Engineer: The target is the transcriptional activator HlyU from Hoeflea.

Target sequence: MAGILGSIRNLFGGKSASSPPVAANEPETYKDCQIYAEPMPEGGQWRLAGRIVKGEGEAAREHKFIRADIFTNRDEVEAATYRKARQIIDEQGPALFR

Starting nanobody sequence: EVQLVESGGGVVQPGGSLRLSCAASGFTISDFDIWWYRQAAGIERELIASIYTIGETEYVDSVKGRFTISRDNSENTMYLQMNSLRAEDTGLYYCAALDPSSTQIGFDYWGQGTLVTVSS

Computed backbone of the complex, before any changes:
Amino acid sequence: MAGILGSIRNLFGGKSASSPPVAANEPETYKDCQIYAEPMPEGGQWRLAGRIVKGEGEAAREHKFIRADIFTNRDEVEAATYRKARQIIDEQGPALFR
Amino acid sequence: EVQLVESGGGVVQPGGSLRLSCAASGFTISDFDIWWYRQAAGIERELIASIYTIGETEYVDSVKGRFTISRDNSENTMYLQMNSLRAEDTGLYYCAALDPSSTQIGFDYWGQGTLVTVSS
Repeated sequence: MAGILGSIRNLFGGKSASSPPVAANEPETYKDCQIYAEPMPEGGQWRLAGRIVKGEGEAAREHKFIRADIFTNRDEVEAATYRKARQIIDEQGPALFR
Repeated sequence: EVQLVESGGGVVQPGGSLRLSCAASGFTISDFDIWWYRQAAGIERELIASIYTIGETEYVDSVKGRFTISRDNSENTMYLQMNSLRAEDTGLYYCAALDPSSTQIGFDYWGQGTLVTVSS
């Protein structure tokens, strides 16, 4: 579909005079879960935030999380979000969706 | 009707203590992640403490060891115990709630705040 083409031009070239489309983040698969990194902008910084999804469609279960960690760099907060999500999955297991 | 209502703010001397309350109505507080924010005049709001449904708590470095967040499910209320208060702790303190199972981005509910003033 056409929605992906516009985002590629700006991921590698830095900022431009126009506001091209941005590619959607791909989730990370970890065990039987999908992890979405969704950092929240706060005062020019990024708050660690994401969601863990298990299952598909109407049966899908979701666990949103926001944490105290804050970063100036978007790539760093995304990496930290994946690490935190993997820790949550490892520690909570099946109880995560109770 | 869903509400978060903060209380317990006031004026204290440096080194003093206050206990803030965040009372929930219209939802069960134990099903939500609960956060305390503060906002000083002219500064962007700052997260200071949180308690999560999975049992974990977090504190920013500036309050660690001085503030304690807790929950009383029988009263449907969250608390922030603030000890060893400093002038820089002055600000509007408010709570926010996040439903981990909802699809809404960000926090689901916000309180209106309670003012804490630490003056020497």

Analyst: All structures and outcomes here are computed predictions, not measurements, and real binding may differ.

Engineer: Numbering each chain sequentially, the first round is Glu58→His in the binder's CDR2. The glutamate lies against target Arg67 and Ala68, hydrogen-bonds to the Ala68 backbone and sits near the like-charged Asp69. What is the expected binding relative to the starting parent?

Analyst: Likely impaired, and no reliable pose emerges. Histidine would ease repulsion from target Asp69, but losing an acid beside Arg67 may cost more.

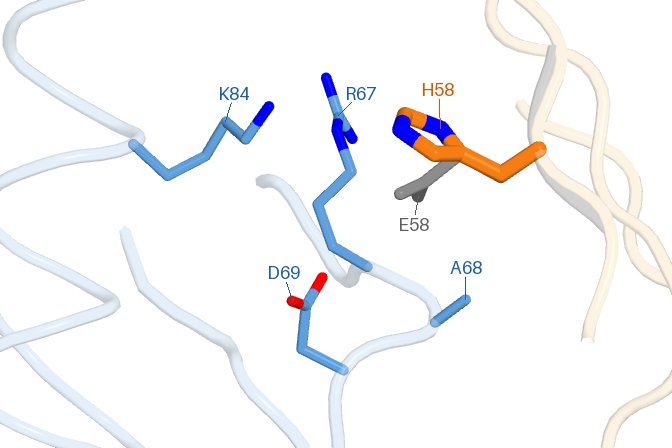
Binder Glu58→His near target Arg67, Ala68 and Asp69, with the old side chain gray, the new one orange and target residues blue. Dashes in these pictures mark polar contacts in a single prediction; the text counts only contacts that most of the models share.

Engineer: Next come Tyr52→Thr in CDR2 and Leu98→Asp in CDR3. The tyrosine rests on target Arg67, and the leucine on target Lys64 and Ile66. Does binding drop?

Analyst: Yes, it is predicted to drop sharply, with no dependable placement. Removing the aromatic ring could hurt, as could putting a charge against the nonpolar target Ile66.

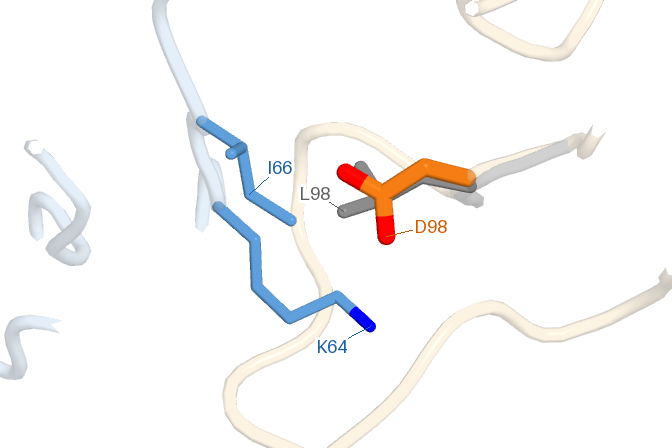
Binder Leu98→Asp beside target Lys64 and Ile66.

Engineer: What do Leu98→Gly and Phe107→Thr do together? Both CDR3 side chains touch target Ile66, with the leucine also reaching Lys64 and the phenylalanine Met40.

Analyst: They weaken predicted binding and leave the pose uncertain. The pair probably strips hydrophobic cover from the target's strands, though I cannot divide the blame.

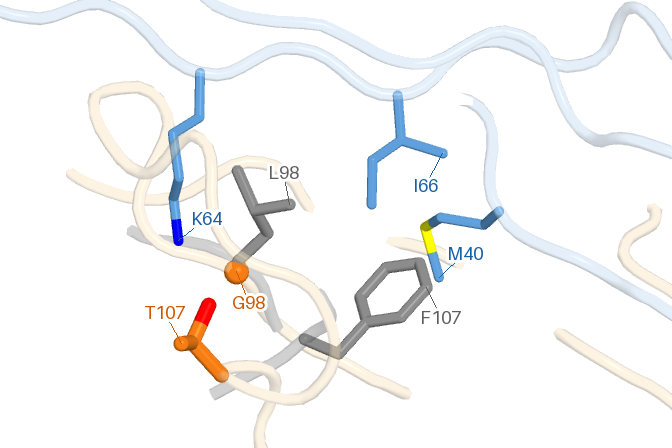
Binder Leu98→Gly and Phe107→Thr with target Met40, Lys64 and Ile66.

Engineer: Trp35 in CDR1 contacts target Ile66 and Arg67, and binder Tyr52 shares that arginine. Does Trp35→Tyr with Tyr52→Ser leave binding unchanged?

Analyst: No, computed binding goes down, and the binder's position is unresolved. Both side chains shrink, which may leave too little aromatic surface around target Arg67. The starting design remains the parent.

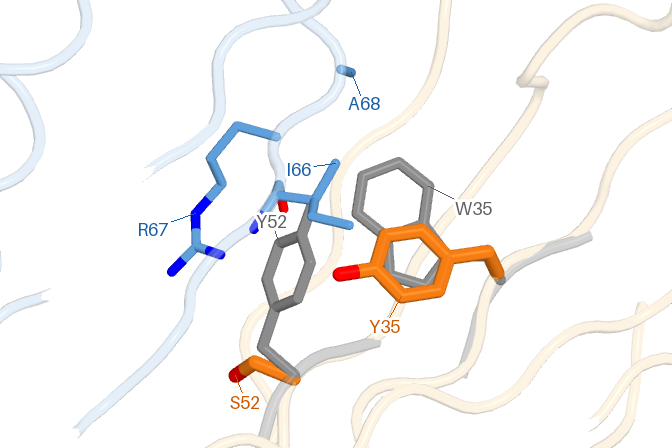
Binder Trp35→Tyr and Tyr52→Ser with target Ile66, Arg67 and Ala68.

Engineer: Thr103 in CDR3 only grazes target Glu62. Give me the expected outcome of Thr103→Arg.

Analyst: Binding is likely improved, and this becomes the parent. The arginine lies along target Glu62, forms a salt bridge with it and hydrogen-bonds to the backbone of target Ala60. Binder Ile105 also meets target Pro21. A long, positive side chain seems to reach partners that threonine cannot.

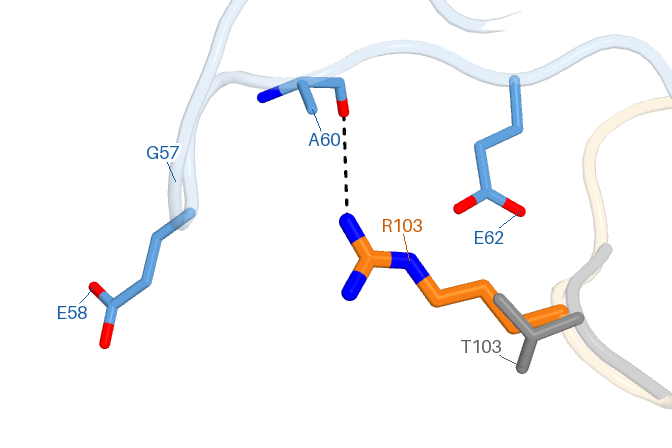
Binder Thr103→Arg near target Ala60 and Glu62.

Engineer: Now judge Ile34→Met in CDR1 with Leu98→Ala, Asp99→Asn and Ser101→Lys in CDR3. Ile34 has no stable target contact, Leu98 rests on target Lys64 and Ile66, Asp99 brushes that lysine, and Ser101 skims target Glu62. Does binding drop?

Analyst: No, it climbs in the prediction, and all four substitutions carry forward. Binder Lys101 hydrogen-bonds to the backbone of target Arg98, while Ala98 and Asn99 touch the target only lightly and Met34 has no lasting contact. In the framework, Tyr37 engages target Glu42 more fully and Glu44 bonds to the backbone of target Gly43. Binder Trp35 loses its contact with target Arg67, Glu56 its salt bridge to target Lys84, and Ser102 its hydrogen bond to target Lys64. The gains may outweigh these losses, but no single substitution can take the credit. Leucine at binder position 98 is evidently dispensable in this combination.

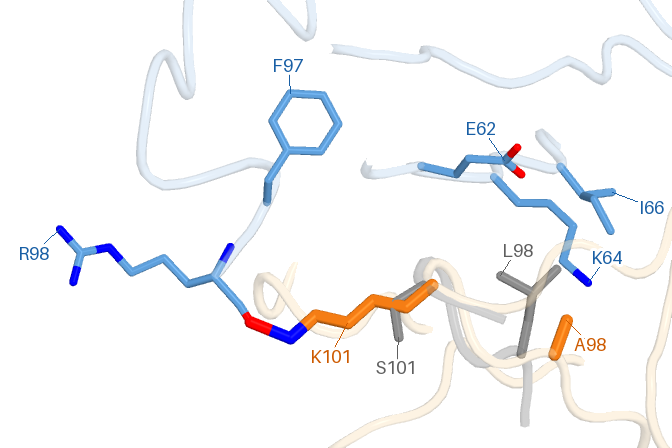
Binder Leu98→Ala and Ser101→Lys with target Glu62, Lys64, Ile66 and Arg98.

Engineer: What does Arg103→Val do? The binder's arginine holds target Glu62 and the Ala60 backbone.

Analyst: It greatly weakens modelled binding, and no convincing pose remains. Valine's short, nonpolar side chain can supply neither the salt bridge nor the hydrogen bond, which supports the idea that reach and charge matter here.

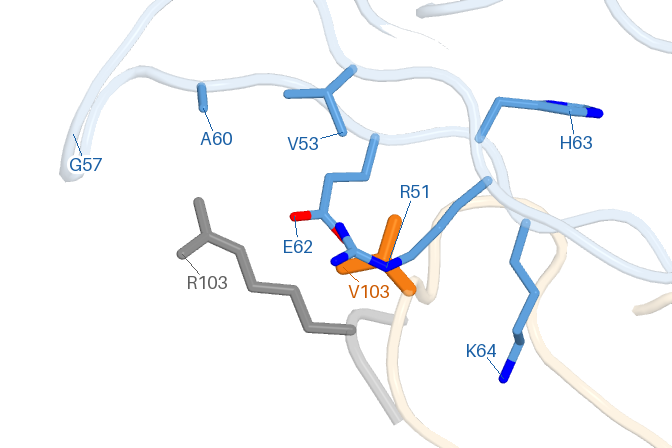
Binder Arg103→Val near target Arg51, Ala60 and Glu62.

Engineer: Asp33 in CDR1 makes only glancing contact with target Lys64. Does Asp33→Ile leave binding unchanged?

Analyst: No, predicted binding falls steeply, without a trustworthy pose. So faint a contact doesn't explain this. The aspartate might offer longer-range attraction to the lysine or support the binder's loop conformation.

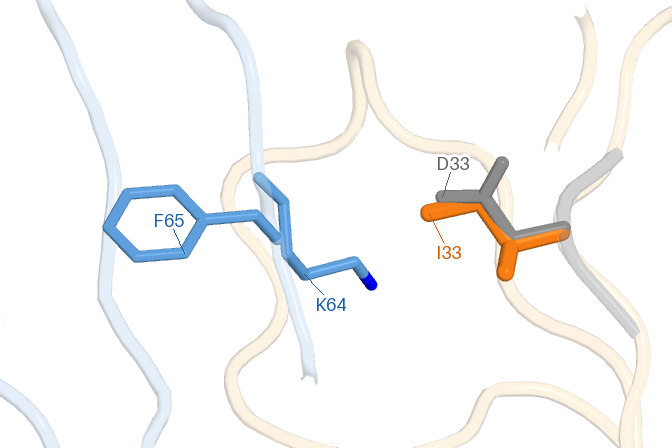
Binder Asp33→Ile with target Lys64 and Phe65.

Engineer: In this parent, binder Glu58 forms a salt bridge with target Arg67, touches Ala68 and bonds to its backbone, still close to Asp69. How should Glu58→Asp compare?

Analyst: Binding is likely impaired. Aspartate still touches target Ala68 but loses the salt bridge and hydrogen bond. With the charge preserved, the probable cause is a side chain one carbon too short.

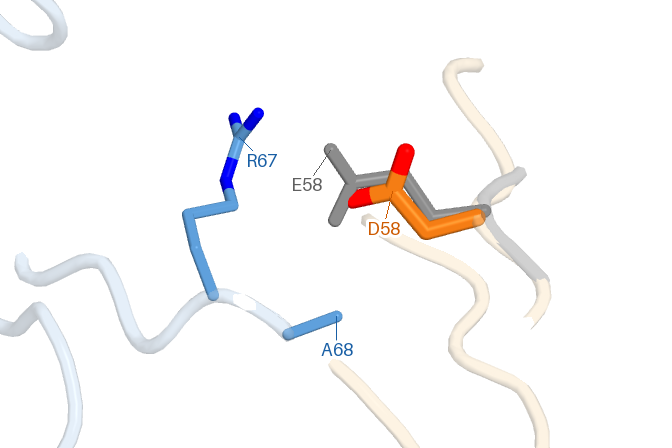
Binder Glu58→Asp beside target Arg67 and Ala68.

Engineer: Take Ser102→Asp with Phe107→Pro in CDR3. The serine lightly touches target Glu62 and Lys64, and the phenylalanine covers target Met40 and Ile66. Does binding drop?

Analyst: Yes, a large drop is predicted, and the complex is poorly defined. Proline removes the aromatic ring and constrains the backbone, while aspartate may repel target Glu62. Either could be responsible.

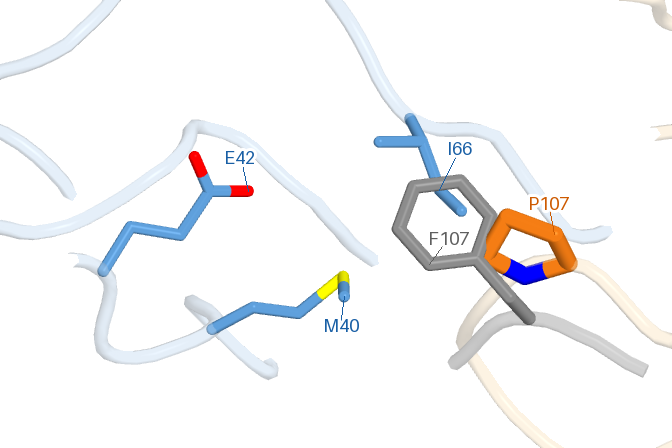
Binder Phe107→Pro with target Met40, Glu42 and Ile66.

Engineer: What does Phe107→Met do alone, at that same site over target Met40 and Ile66?

Analyst: Nothing notable; predicted binding holds steady, and the parent keeps phenylalanine. Methionine retains the contact with target Ile66 but not Met40, suggesting that hydrophobic bulk against Ile66 matters more than aromaticity.

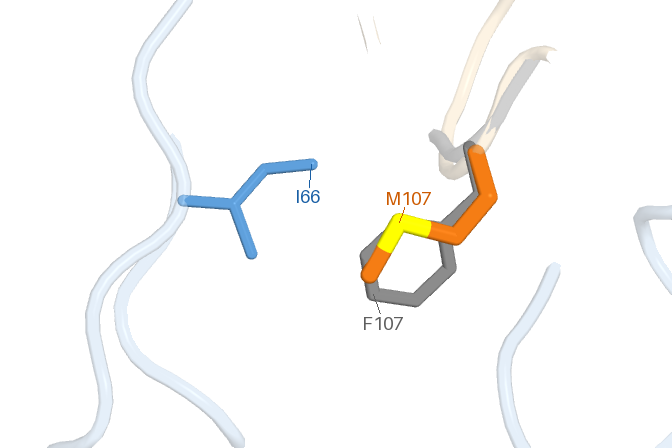
Binder Phe107→Met beside target Ile66.

Engineer: Binder Pro100 sits against target His63 and shares a main-chain hydrogen bond with Lys64, while binder Ser102 skims target Glu62 and Lys64. Does Pro100→Tyr with Ser102→Asp leave binding unchanged?

Analyst: No, it is expected to go far down, and no clear pose forms. Proline may shape CDR3 for pairing with the target's strand. However, Ser102→Asp has now appeared in two heavy losses and could itself be harmful.

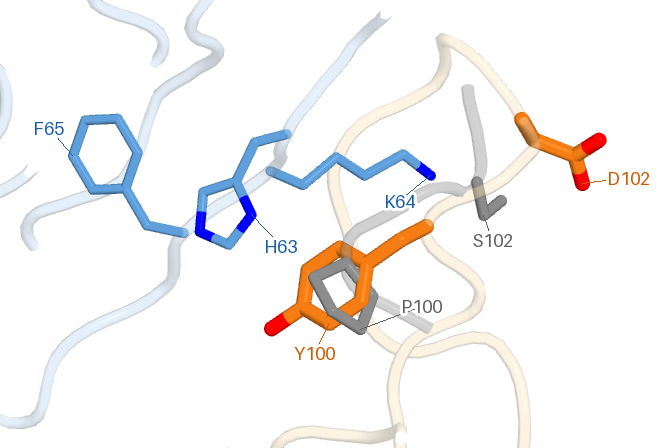
Binder Pro100→Tyr and Ser102→Asp with target His63, Lys64 and Phe65.

Engineer: This round combines Asn99→Val, Lys101→Arg, Ser102→Thr and Ile105→Arg in CDR3. Asn99 grazes target Lys64, Lys101 bonds to the target Arg98 backbone, Ser102 brushes target Glu62 and Lys64, and Ile105 leans on target Glu38. What is the expected outcome?

Analyst: Binding is likely much impaired relative to the parent. Without a reliable pose, the cause stays open. Valine and threonine branch near the backbone and might distort the loop, or the arginines might fit poorly.

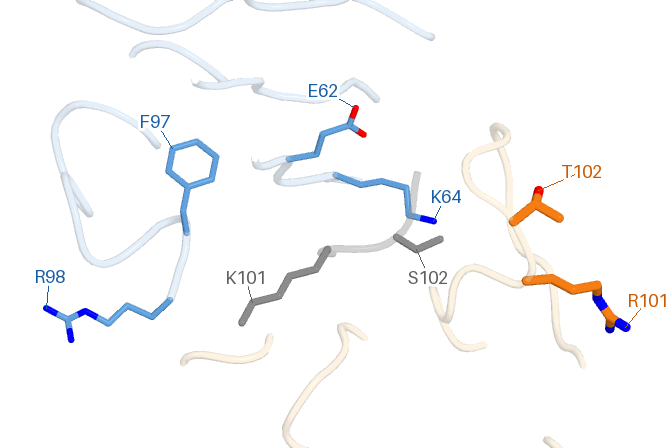
Binder Lys101→Arg and Ser102→Thr with target Glu62, Lys64, Phe97 and Arg98.

Engineer: Judge Ile54→Asp in CDR2 with Gln104→Arg in CDR3. The isoleucine now hardly reaches target Gln92, and the glutamine's backbone hydrogen-bonds to target Lys64. Does binding drop?

Analyst: No, computed binding climbs, making this the parent. Asp54 remains marginal at target Gln92, and Arg104 keeps the backbone bond. The pose shifts: binder Glu56 and Glu58 lose their salt bridges to target Arg67, and binder Tyr52 loses a hydrogen bond to the target Ile66 backbone. These contacts don't explain the gain, and neither substitution is isolated.

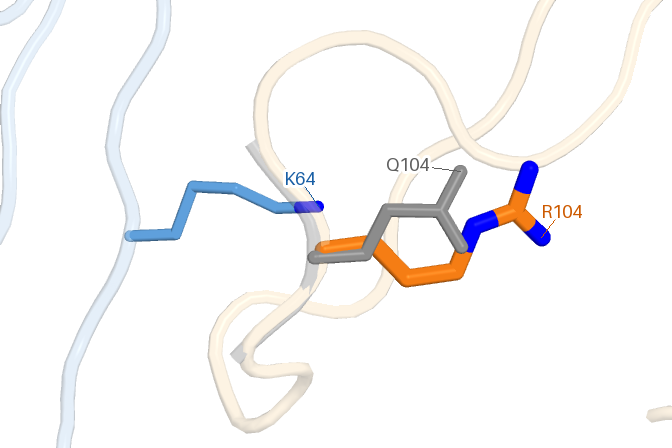
Binder Gln104→Arg beside target Lys64.

Engineer: In this parent, binder Ile105 has no persistent target contact. What does Ile105→Leu do?

Analyst: Little; modelled binding holds steady, so isoleucine stays. Leucine touches target Pro21 and Glu38, and binder Tyr52 regains its bond to the target Ile66 backbone. The two similar hydrophobic residues seem interchangeable here, despite the added contacts.

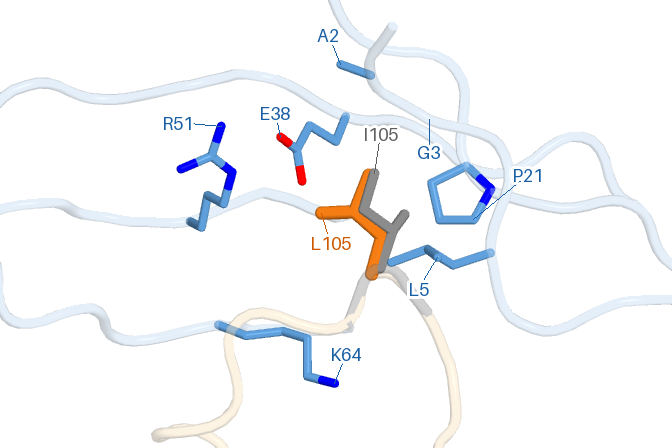
Binder Ile105→Leu near target Pro21, Glu38, Arg51 and Lys64.

Engineer: Does Glu58→Asp with Pro100→Ala leave binding unchanged? The binder's glutamate touches target Ala68 and bonds to its backbone, near Asp69. The proline meets target His63 and pairs with the Lys64 backbone.

Analyst: No, predicted binding goes down heavily, with no settled pose. Glu58→Asp was already unfavorable alone in an earlier parent. Alanine may add to the damage by loosening CDR3.

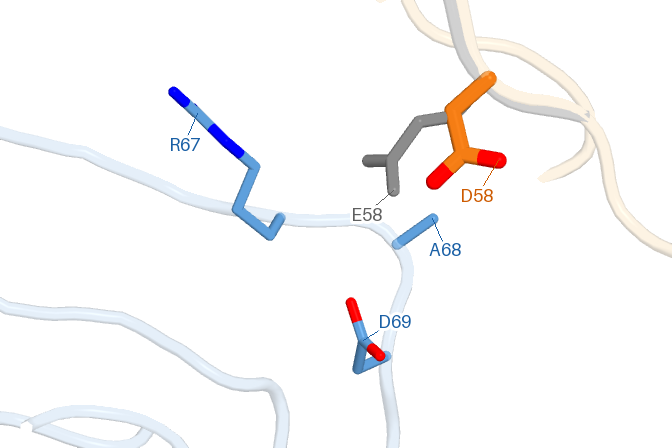
Binder Glu58→Asp with target Arg67, Ala68 and Asp69.

Engineer: Report the expected outcome of Lys101→Tyr with Arg103→Thr. The binder's lysine bonds to the target Arg98 backbone, and its arginine engages target Glu62 and the Ala60 backbone.

Analyst: Binding is likely severely impaired. In a shifted pose, Tyr101 lies against target His63 and Leu96 and bonds to the Leu96 backbone, but Thr103 has no stable partner. Losing the arginine's interactions is a plausible cause, given Arg103→Val, though the tyrosine may contribute.

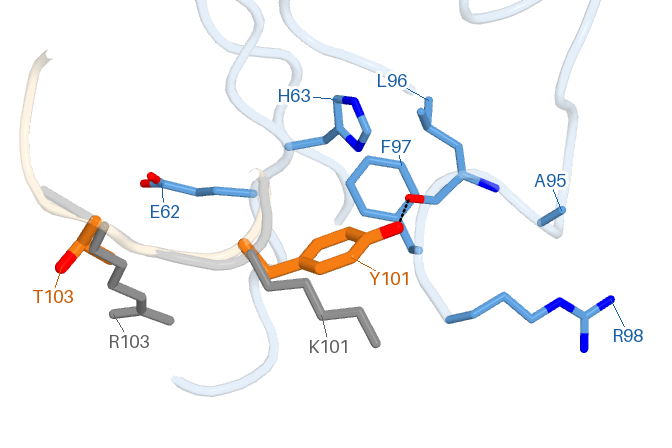
Binder Lys101→Tyr and Arg103→Thr with target Glu62, His63, Leu96 and Arg98.

Engineer: Consider Asp54→Ile with Gly106→Gln. The binder's aspartate just brushes target Gln92, and the glycine's backbone bonds to target Lys64. Does binding drop?

Analyst: No, it is predicted to climb, and both substitutions enter the parent. The restored Ile54 nestles against Ile88 and Gln92 on a target helix, while Gln106 keeps the backbone bond. As the pose shifts, binder Tyr37 gains a hydrogen bond to target Arg47, and binder Tyr52 bonds to target Arg67 and the Ile66 backbone. Binder Arg103 loses its bond to target Ala60. Hydrophobic contact with the helix may help, but an earlier round improved while removing Ile54, so isoleucine alone cannot be credited.

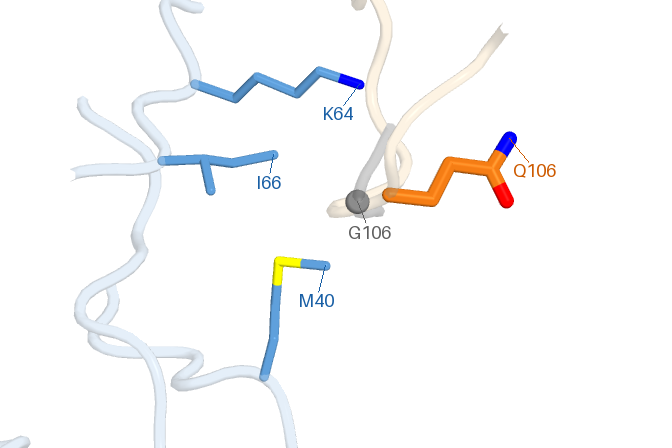
Binder Gly106→Gln with target Met40, Lys64 and Ile66.

Engineer: Binder Tyr52 now rests on target Arg67 and hydrogen-bonds to it and to the Ile66 backbone. What does Tyr52→Trp do?

Analyst: It greatly weakens predicted binding, so tyrosine stays. Tryptophan keeps the backbone bond and still touches target Arg67, but no longer hydrogen-bonds to that arginine. Binder Trp35 gains a bond to the target Ile66 backbone, while binder Tyr37 loses its close fit against target Glu42 and its bond to Arg47. The missing hydroxyl and larger ring may together unsettle this face.

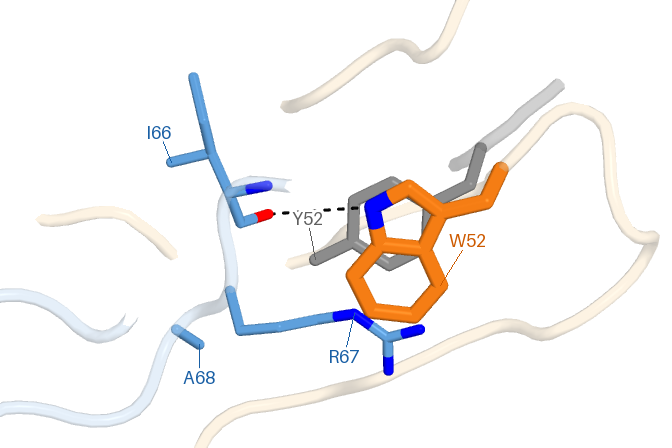
Binder Tyr52→Trp with target Ile66, Arg67 and Ala68.

Engineer: Which design comes out best overall?

Analyst: The parent produced by Asp54→Ile with Gly106→Gln. It is predicted to bind far better than the start, with a confidently modelled interface. It carries Ile34→Met, Leu98→Ala, Asp99→Asn, Ser101→Lys, Thr103→Arg, Gln104→Arg and Gly106→Gln, with position 54 back at isoleucine.

Its sequence: EVQLVESGGGVVQPGGSLRLSCAASGFTISDFDMWWYRQAAGIERELIASIYTIGETEYVDSVKGRFTISRDNSENTMYLQMNSLRAEDTGLYYCAAANPKSRRIQFDYWGQGTLVTVSS

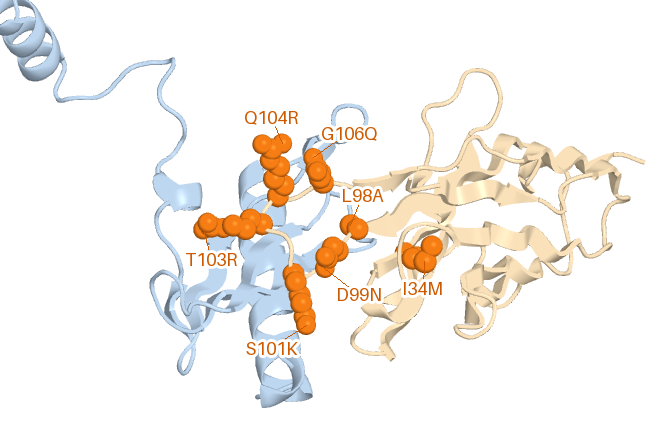
The whole final complex, with the target pale blue, the binder pale orange and side chains that differ from the start as orange spheres.

Engineer: What does this target want from a binder?

Analyst: The predictions favor a CDR3 that follows the target strand from Glu62 to Ile66. The clearest preference is for a long, positive side chain at binder position 103, where arginine pairs with target Glu62. Target Lys64 is held by the backbones of binder Pro100, Arg104 and Gln106, a hydrogen bond from Ser102 and a salt bridge from Asp108. Binder Lys101 reaches the target Arg98 backbone. Hydrophobic binder residues Trp35, Ile105 and Phe107 cover target Ile66, and in earlier parents leucine at 105 or methionine at 107 does about as well.

Around target Arg67 and Ala68, the predictions favor tyrosine at binder position 52 and the full length of glutamate at 58, with binder Glu56 also pairing with the arginine. Binder Ile54 meets the target helix, while framework Tyr37 engages target Glu42 and Arg47, and framework Leu47 touches target Arg47 and Ala68.

Single substitutions in the binder argue against valine at 103, tryptophan at 52, histidine or aspartate at 58, and isoleucine in place of Asp33, despite that residue's faint contact. Replacing Pro100, putting aspartate at 98 or 102, or putting threonine or proline at 107 also looks unfavorable for predicted binding, though that evidence comes only from combined substitutions.